Editing a nanobody against ribosomal protein bL21

The target is large ribosomal subunit protein bL21: MYAVFQSGGKQHRVAEGQTVRLEKIEVAPGESVEFGDILMVSNGEDVKIGTPFVSGGKVTAEVVTHGRGEKVKIVKFRRRKHSRTQMGHRQWFTEVKITGISA

The starting nanobody, numbered sequentially along its chain, is: QVQLQESGGGSVQAGGSLTLSCAASGYIDEKWNMGWFRQAPGKENEGVAAIYRKFGALTYADSVKGRFTISRDNAKDTVYLRMNSLKPEDTAIYYCASSRNLLPRSGDADYWGQGTQVTVSS

Co-folded model of the target and the binder:
């Protein structure tokens, strides 16, 4: 069973028990959150597609931790000088464990 | 400045239902989270439910899960708390709150309404 939900302008395909990194949500670790913007839910052969959201669709998760993501490497290439410049950019994330999917 | 106005409080018998409303005025964008807190006589302020608008995410206190539903009217700056299967222990002053920071258990927020009384009799 899996679902696709929308959060922070991004879509996430998840299954129960999976950990997922989301844009930081100011919720303490150990707290539960509920996502209601469910684009689809699949239970093997039974697939529900939202218009745009699945009515009664819900994904529940527990906040595991907050952190900063890995730096994104940026590579520059110059024709007259061959040089490689790497820059790191970090974004805060919230890691959640999916505890339930229902529709 | 954000101003919050609660409505919908009152008295009901146990098992009854009420819906609270919180109308917000002033500048509010998707970064402002809104929620409900309650304070019973002699008890600490307790977070009841919150909406994290940007994320489409909701939180509920364990004591109200399955009985209360928080929702938002996207066309209006109004947040609702539908309270079903009310119990005497739900008796409290209910406050609407708004903050950019998380509120569900801390009882801390940038803006507060004046509160609306909910009384549930046995």
């Amino acid at each position: 069973m899996y679902a696709v939900f929308q959060s922070g302008g991004k879509q996430h395909r998840v299954a129960e028990g999976q950990t997922v990194r989301l844009e930081k949500i100011e919720v303490a670790p150990g707290e539960s959150v509920e996502f209601g913007d469910i684009l689809m839910v699949s239970n093997g052969e039974d697939v529900k597609i939202g218009t745009p959201f699945v009515s009664g669709g819900k994904v529940t998760a527990e906040v595991v931790t907050h952190g900063r993501g890995e730096k994104v490497k940026i590579v520059k290439f110059r024709r007259r000088k061959h040089s490689r410049t790497q820059m790191g950019h970090r974004q805060w994330f919230t890691e959640v464990k999916i505890t339930g999917i229902s529709a | 400045q954000v101003q919050l106005q609660e409505s919908g409080g009152g008295s009901v018998q146990a098992g009854g239902s009420l819906t609270l409303s919180c109308a917000a005025s002033g500048y509010i964008d998707e970064k402002w989270n809104m929620g409900w807190f309650r304070q019973a006589p002699g008890k600490e302020n307790e977070g009841v439910a919150a909406i994290y608008r940007k994320f489409g995410a909701l939180t509920y206190a364990d004591s109200v899960k399955g009985r209360f539903t928080i929702s938002r009217d996207n066309a209006k700056d109004t947040v609702y708390l539908r309270m079903n299967s009310l119990k005497p222990e739900d008796t409290a002053i209910y406050y609407c709150a708004s903050s950019r920071n998380l509120l569900p258990r801390s009882g801390d927020a940038d803006y507060w309404g004046q509160g609306t009384q909910v009384t549930v009799s046995s």

All structures and effects on binding here are a prediction model's best guesses, not measurements.

Do F55I and L102Y together improve the nanobody's recognition of the target? No, predicted recognition is about the same. In CDR2, isoleucine keeps the backbone hydrogen bond to target S7 and still rests against E23 and I25, but loses K24. In CDR3, tyrosine settles against target E26, which leucine only grazes. The starting sequence remains the template, the best design so far and the base for new edits.

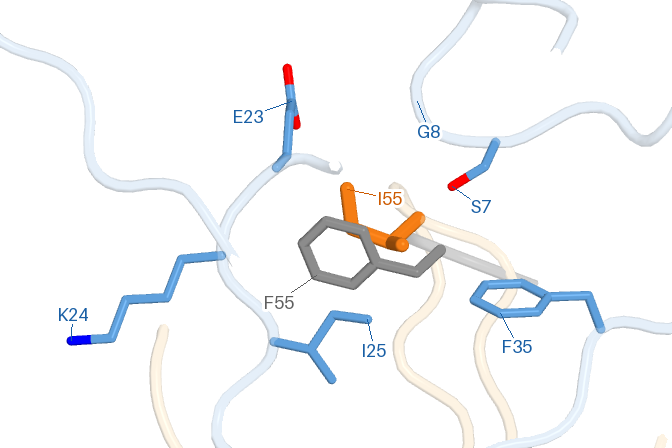
F55I beside target S7, G8, E23, K24, I25 and F35, with the old side chain gray, the new one orange and target residues blue. Throughout, dashed lines are the polar contacts of just the one model drawn; the text counts only contacts that most of the models share.

What's the likely effect of L58F? Likely a gain in binding. This CDR2 residue shares a backbone hydrogen bond with target E34, and phenylalanine keeps it while also lying against that glutamate. The broad ring probably covers more of its nonpolar stem. This design becomes the template.

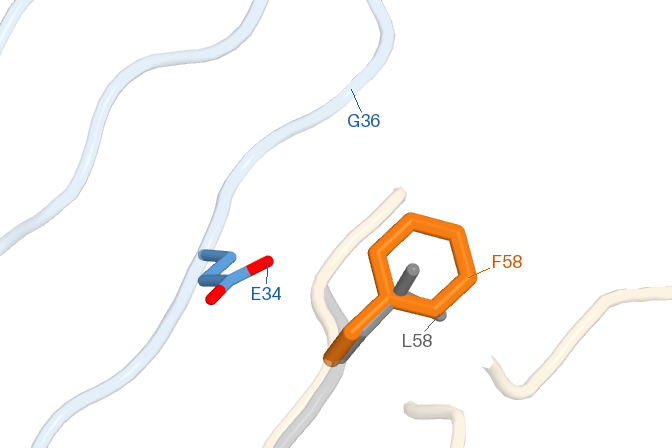
L58F with target E34 and G36.

Would Y52H with L102Y help or hurt the interaction? Hurt badly, the model predicts. In CDR2, Y52 lies across target I25, E26 and V27 and hydrogen bonds to the E26 backbone, while binder L102 hardly reaches E26. The edited nanobody cannot be placed reliably, so the loss of Y52 is only a suspected cause.

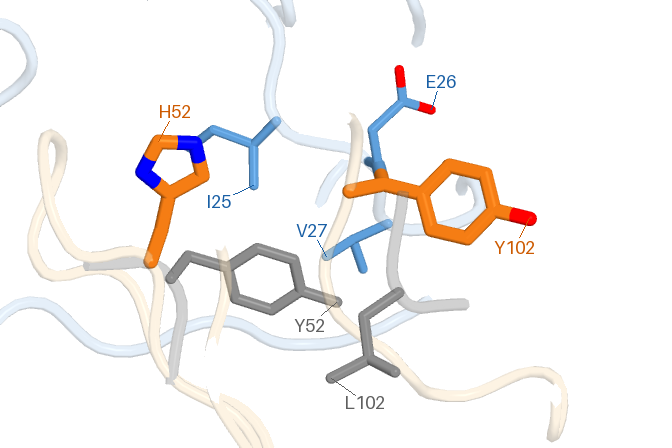
Y52H and L102Y with target I25, E26 and V27.

Does pairing Y52S with R105L improve recognition? No, predicted recognition worsens. The edits remove both the tyrosine ring and the CDR3 arginine that forms a salt bridge with target E31. Either loss could matter, and again there is no trustworthy model of the complex to inspect.

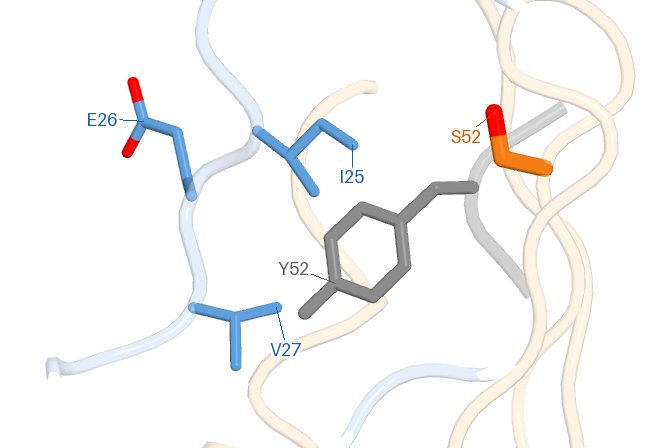
Y52S with target I25, E26 and V27.

What is L103I likely to do? Likely nothing much to binding. Leucine and isoleucine both touch target E26 from CDR3, and their similar size and greasiness seem to make them interchangeable here. The template keeps leucine.

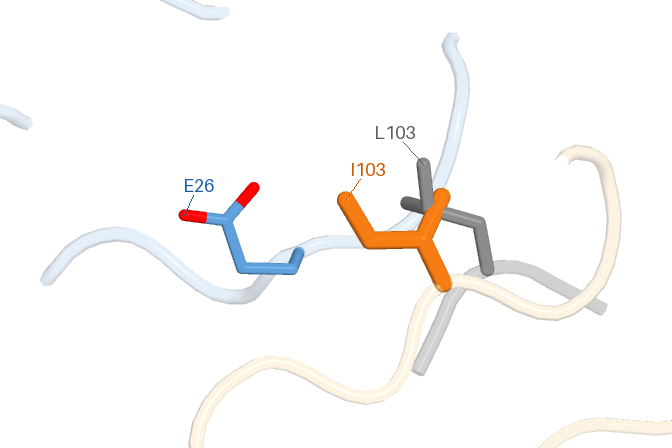
L103I with target E26.

Would F55Q help or hurt? It is predicted to help. Glutamine gives up the ring's contacts with target G8 and E23, keeps those with S7 and I25, and adds a hydrogen bond to the K24 backbone. A neutral amide that can pair with the target's main chain appears to suit this spot better than a ring. F55Q joins L58F in the template.

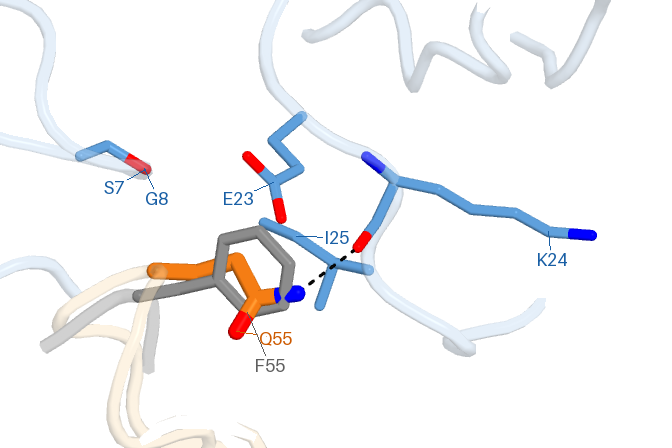
F55Q with target S7, G8, E23, K24 and I25.

Does K54P confer better recognition? No, predicted recognition is far worse. The CDR2 lysine leans on target E23 and forms a salt bridge with it, whereas proline keeps only the backbone hydrogen bond with target G8. Losing the charge pair probably matters, and proline's rigidity may also strain the loop.

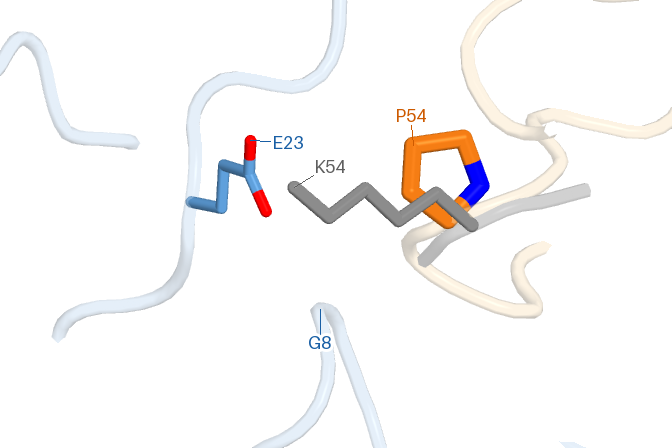
K54P with target G8 and E23.

What's the likely effect of Y52R? Likely a large loss in binding. Arginine still touches target I25 and bonds to the E26 backbone, but no longer lies against E26 or V27, and binder N101 loses E26 too. A positive charge near a glutamate sounds attractive, yet it seems a poor substitute for the ring's flat surface.

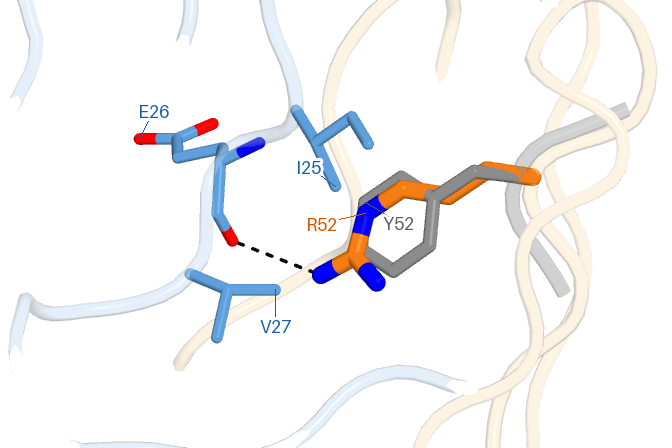
Y52R with target I25, E26 and V27.

Would K54R with P104L help or hurt the interaction? Help, according to the model. Arginine keeps lysine's contacts, including the salt bridge to target E23, and adds packing and a second hydrogen bond at target G8. In CDR3, proline only brushes target E26, and leucine finds no lasting partner.

Nearby, binder A57 gains target I25, binder T59 trades contact with target V33 for a hydrogen bond to the S32 backbone, and binder L103 eases off target E26. Arginine's extra hydrogen bond donors offer a plausible explanation, but neither edit is tested alone. Both enter the template.

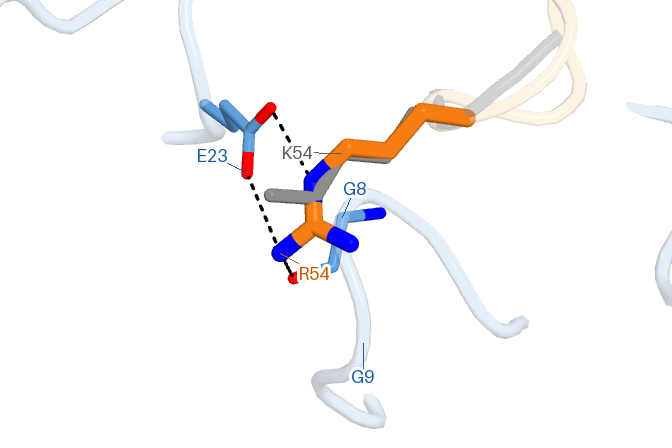
K54R with target G8, G9 and E23.

Does Q55W improve recognition? No, it is expected to worsen. Tryptophan adds packing against target E23 and K24, and bonds to the backbone of E23 instead of K24. Binder L103 gains target V27, but binder Y52, R54 and A57 each lose a contact. The bulky ring may win its place at its neighbors' expense.

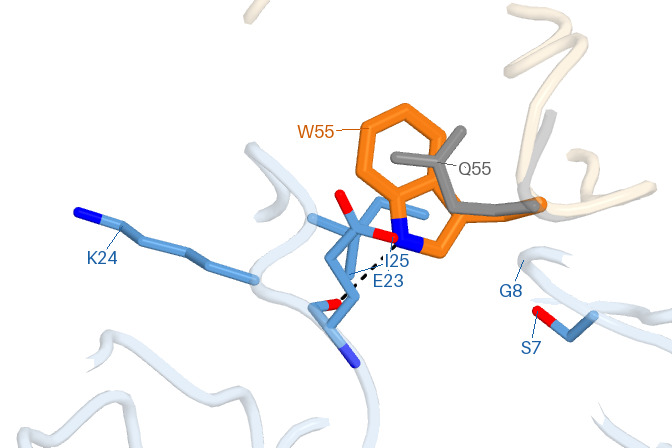
Q55W with target S7, G8, E23, K24 and I25.

What should we expect from G56I? Likely a steep drop in binding. This CDR2 glycine makes a backbone-to-backbone hydrogen bond with target G36. Isoleucine reaches target Q6 and D37, but that bond disappears, as does binder A57's contact with target I25. Having no side chain may be what lets the two backbones meet.

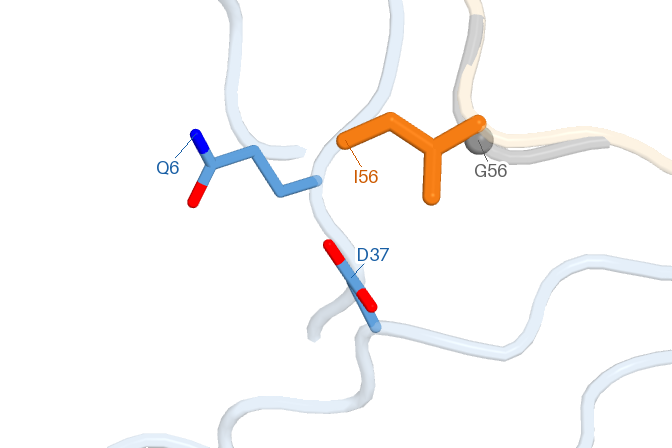
G56I with target Q6 and D37.

Would R53I with F58M help or hurt? Neither, really, in the prediction. CDR2 position 53 makes no consistent contact as either residue. At 58, methionine preserves both the backbone bond and the packing with target E34, suggesting that a ring is not essential. The template is unchanged.

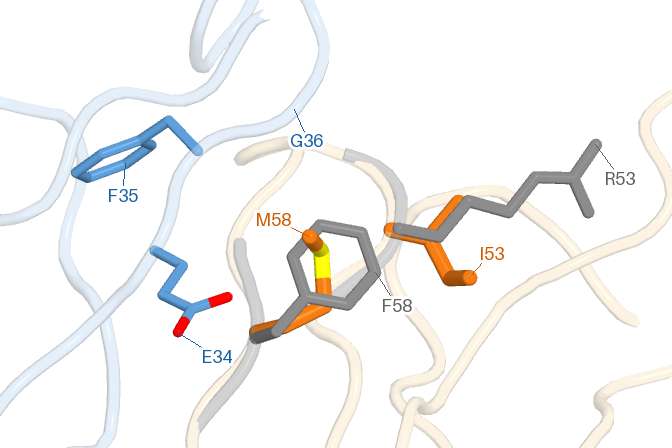
F58M and R53I with target E34, F35 and G36.

Do R54L and L103F confer improved recognition? No, predicted recognition declines. Leucine stays against target G8 but loses the second hydrogen bond there and all contact with E23, while binder A57 slips off target I25. Phenylalanine at 103 presses on target E26, V27 and A28, which the old leucine only skims. That added surface apparently cannot make up for the missing arginine, though the edits are not separated.

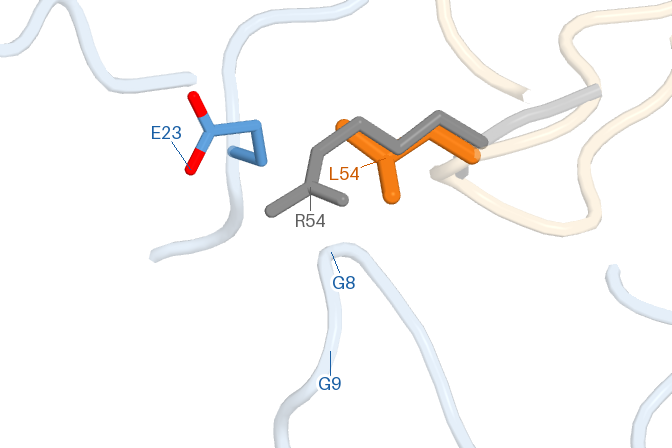
R54L with target G8, G9 and E23.

What's the likely effect of Q55E? Likely a large loss in binding. Glutamate has nearly glutamine's shape and keeps the contacts with target S7 and I25, but its side chain cannot donate a hydrogen bond, and the one to the K24 backbone vanishes. Binder R54 also stops packing against target E23, although binder L103 regains target E26. Since phenylalanine does tolerably without the K24 bond, repulsion from the nearby E23 probably adds to the damage.

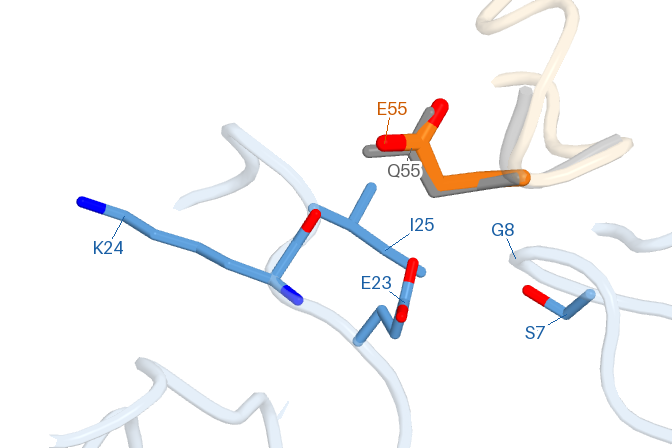
Q55E with target S7, G8, E23, K24 and I25.

Would R54Y with G56K help or hurt? The prediction is that they hurt. Tyrosine keeps arginine's contacts except the salt bridge to target E23. Lysine gains a salt bridge with target D37 and a hydrogen bond to Q6, but forfeits glycine's backbone bond with G36. Binder Q55 and L103 each pick up a contact, and A57 drops one. The new interactions seem worth less than those they replace, and either edit could be responsible.

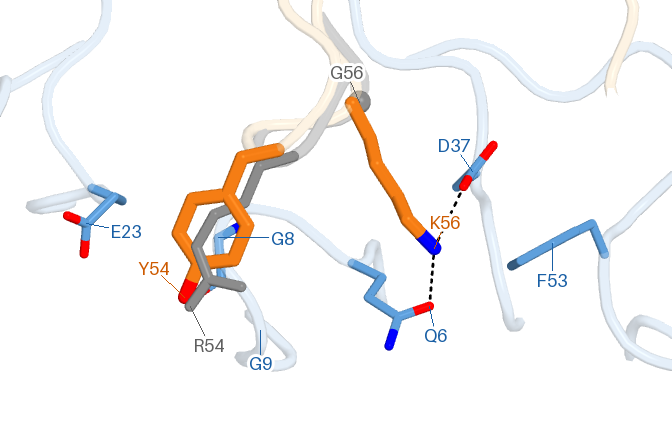
R54Y and G56K with target Q6, G8, G9, E23, D37 and F53.

Does Y52W improve recognition of the target? No, modelled recognition worsens. Tryptophan covers target I25, E26 and V27 as tyrosine does, but lacks the hydrogen bond to the E26 backbone. Gains elsewhere, including a salt bridge from binder R72 to target D37, do not rescue it. Taken with Y52R, this suggests that the position needs the packing and the hydrogen bond together.

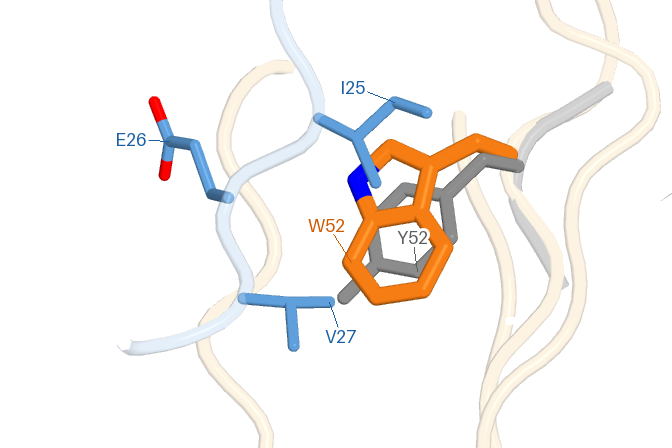
Y52W with target I25, E26 and V27.

The best design overall carries K54R, F55Q, L58F and P104L. It is predicted to bind far better than the starting nanobody, and its interface is modelled with confidence.

Its sequence is: QVQLQESGGGSVQAGGSLTLSCAASGYIDEKWNMGWFRQAPGKENEGVAAIYRRQGAFTYADSVKGRFTISRDNAKDTVYLRMNSLKPEDTAIYYCASSRNLLLRSGDADYWGQGTQVTVSS

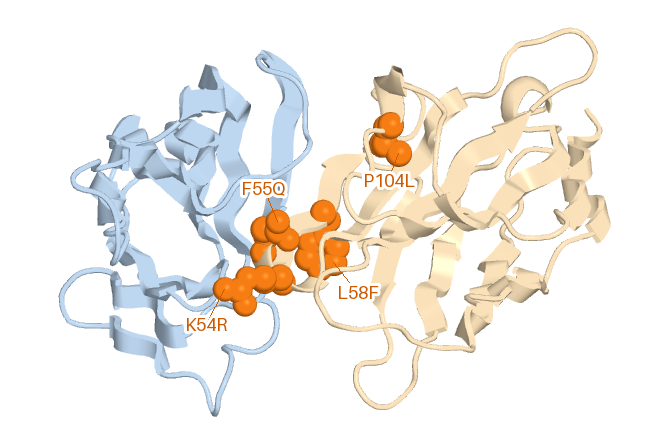
The final complex, with the target pale blue, the binder pale orange and the side chains that differ from the start as orange spheres.

The predictions favor a binder that grips this target mainly through CDR2, with hydrogen bonds to the target's backbone. At binder position 52 they favor tyrosine, which both covers target I25 to V27 and bonds to E26. At 54 they favor a positive side chain facing target E23, with arginine also engaging G8. Position 55 does best with a neutral hydrogen bond donor, glutamine, and 56 with glycine, which pairs with target G36. Position 58 suits a sizable nonpolar group against target E34, either phenylalanine or, apparently, methionine.

Binder A57, T59 and Y60 extend the interface, and CDR3 supports it with N101 on target E26 and R105 on target E31, though none of these is edited alone. The predictions argue against replacing Y52, removing the charge at 54, putting an acid or tryptophan at 55, or adding a bulky side chain at 56. Extra contact tends to be a poor trade here when it disturbs the backbone hydrogen bonds or the salt bridge to target E23.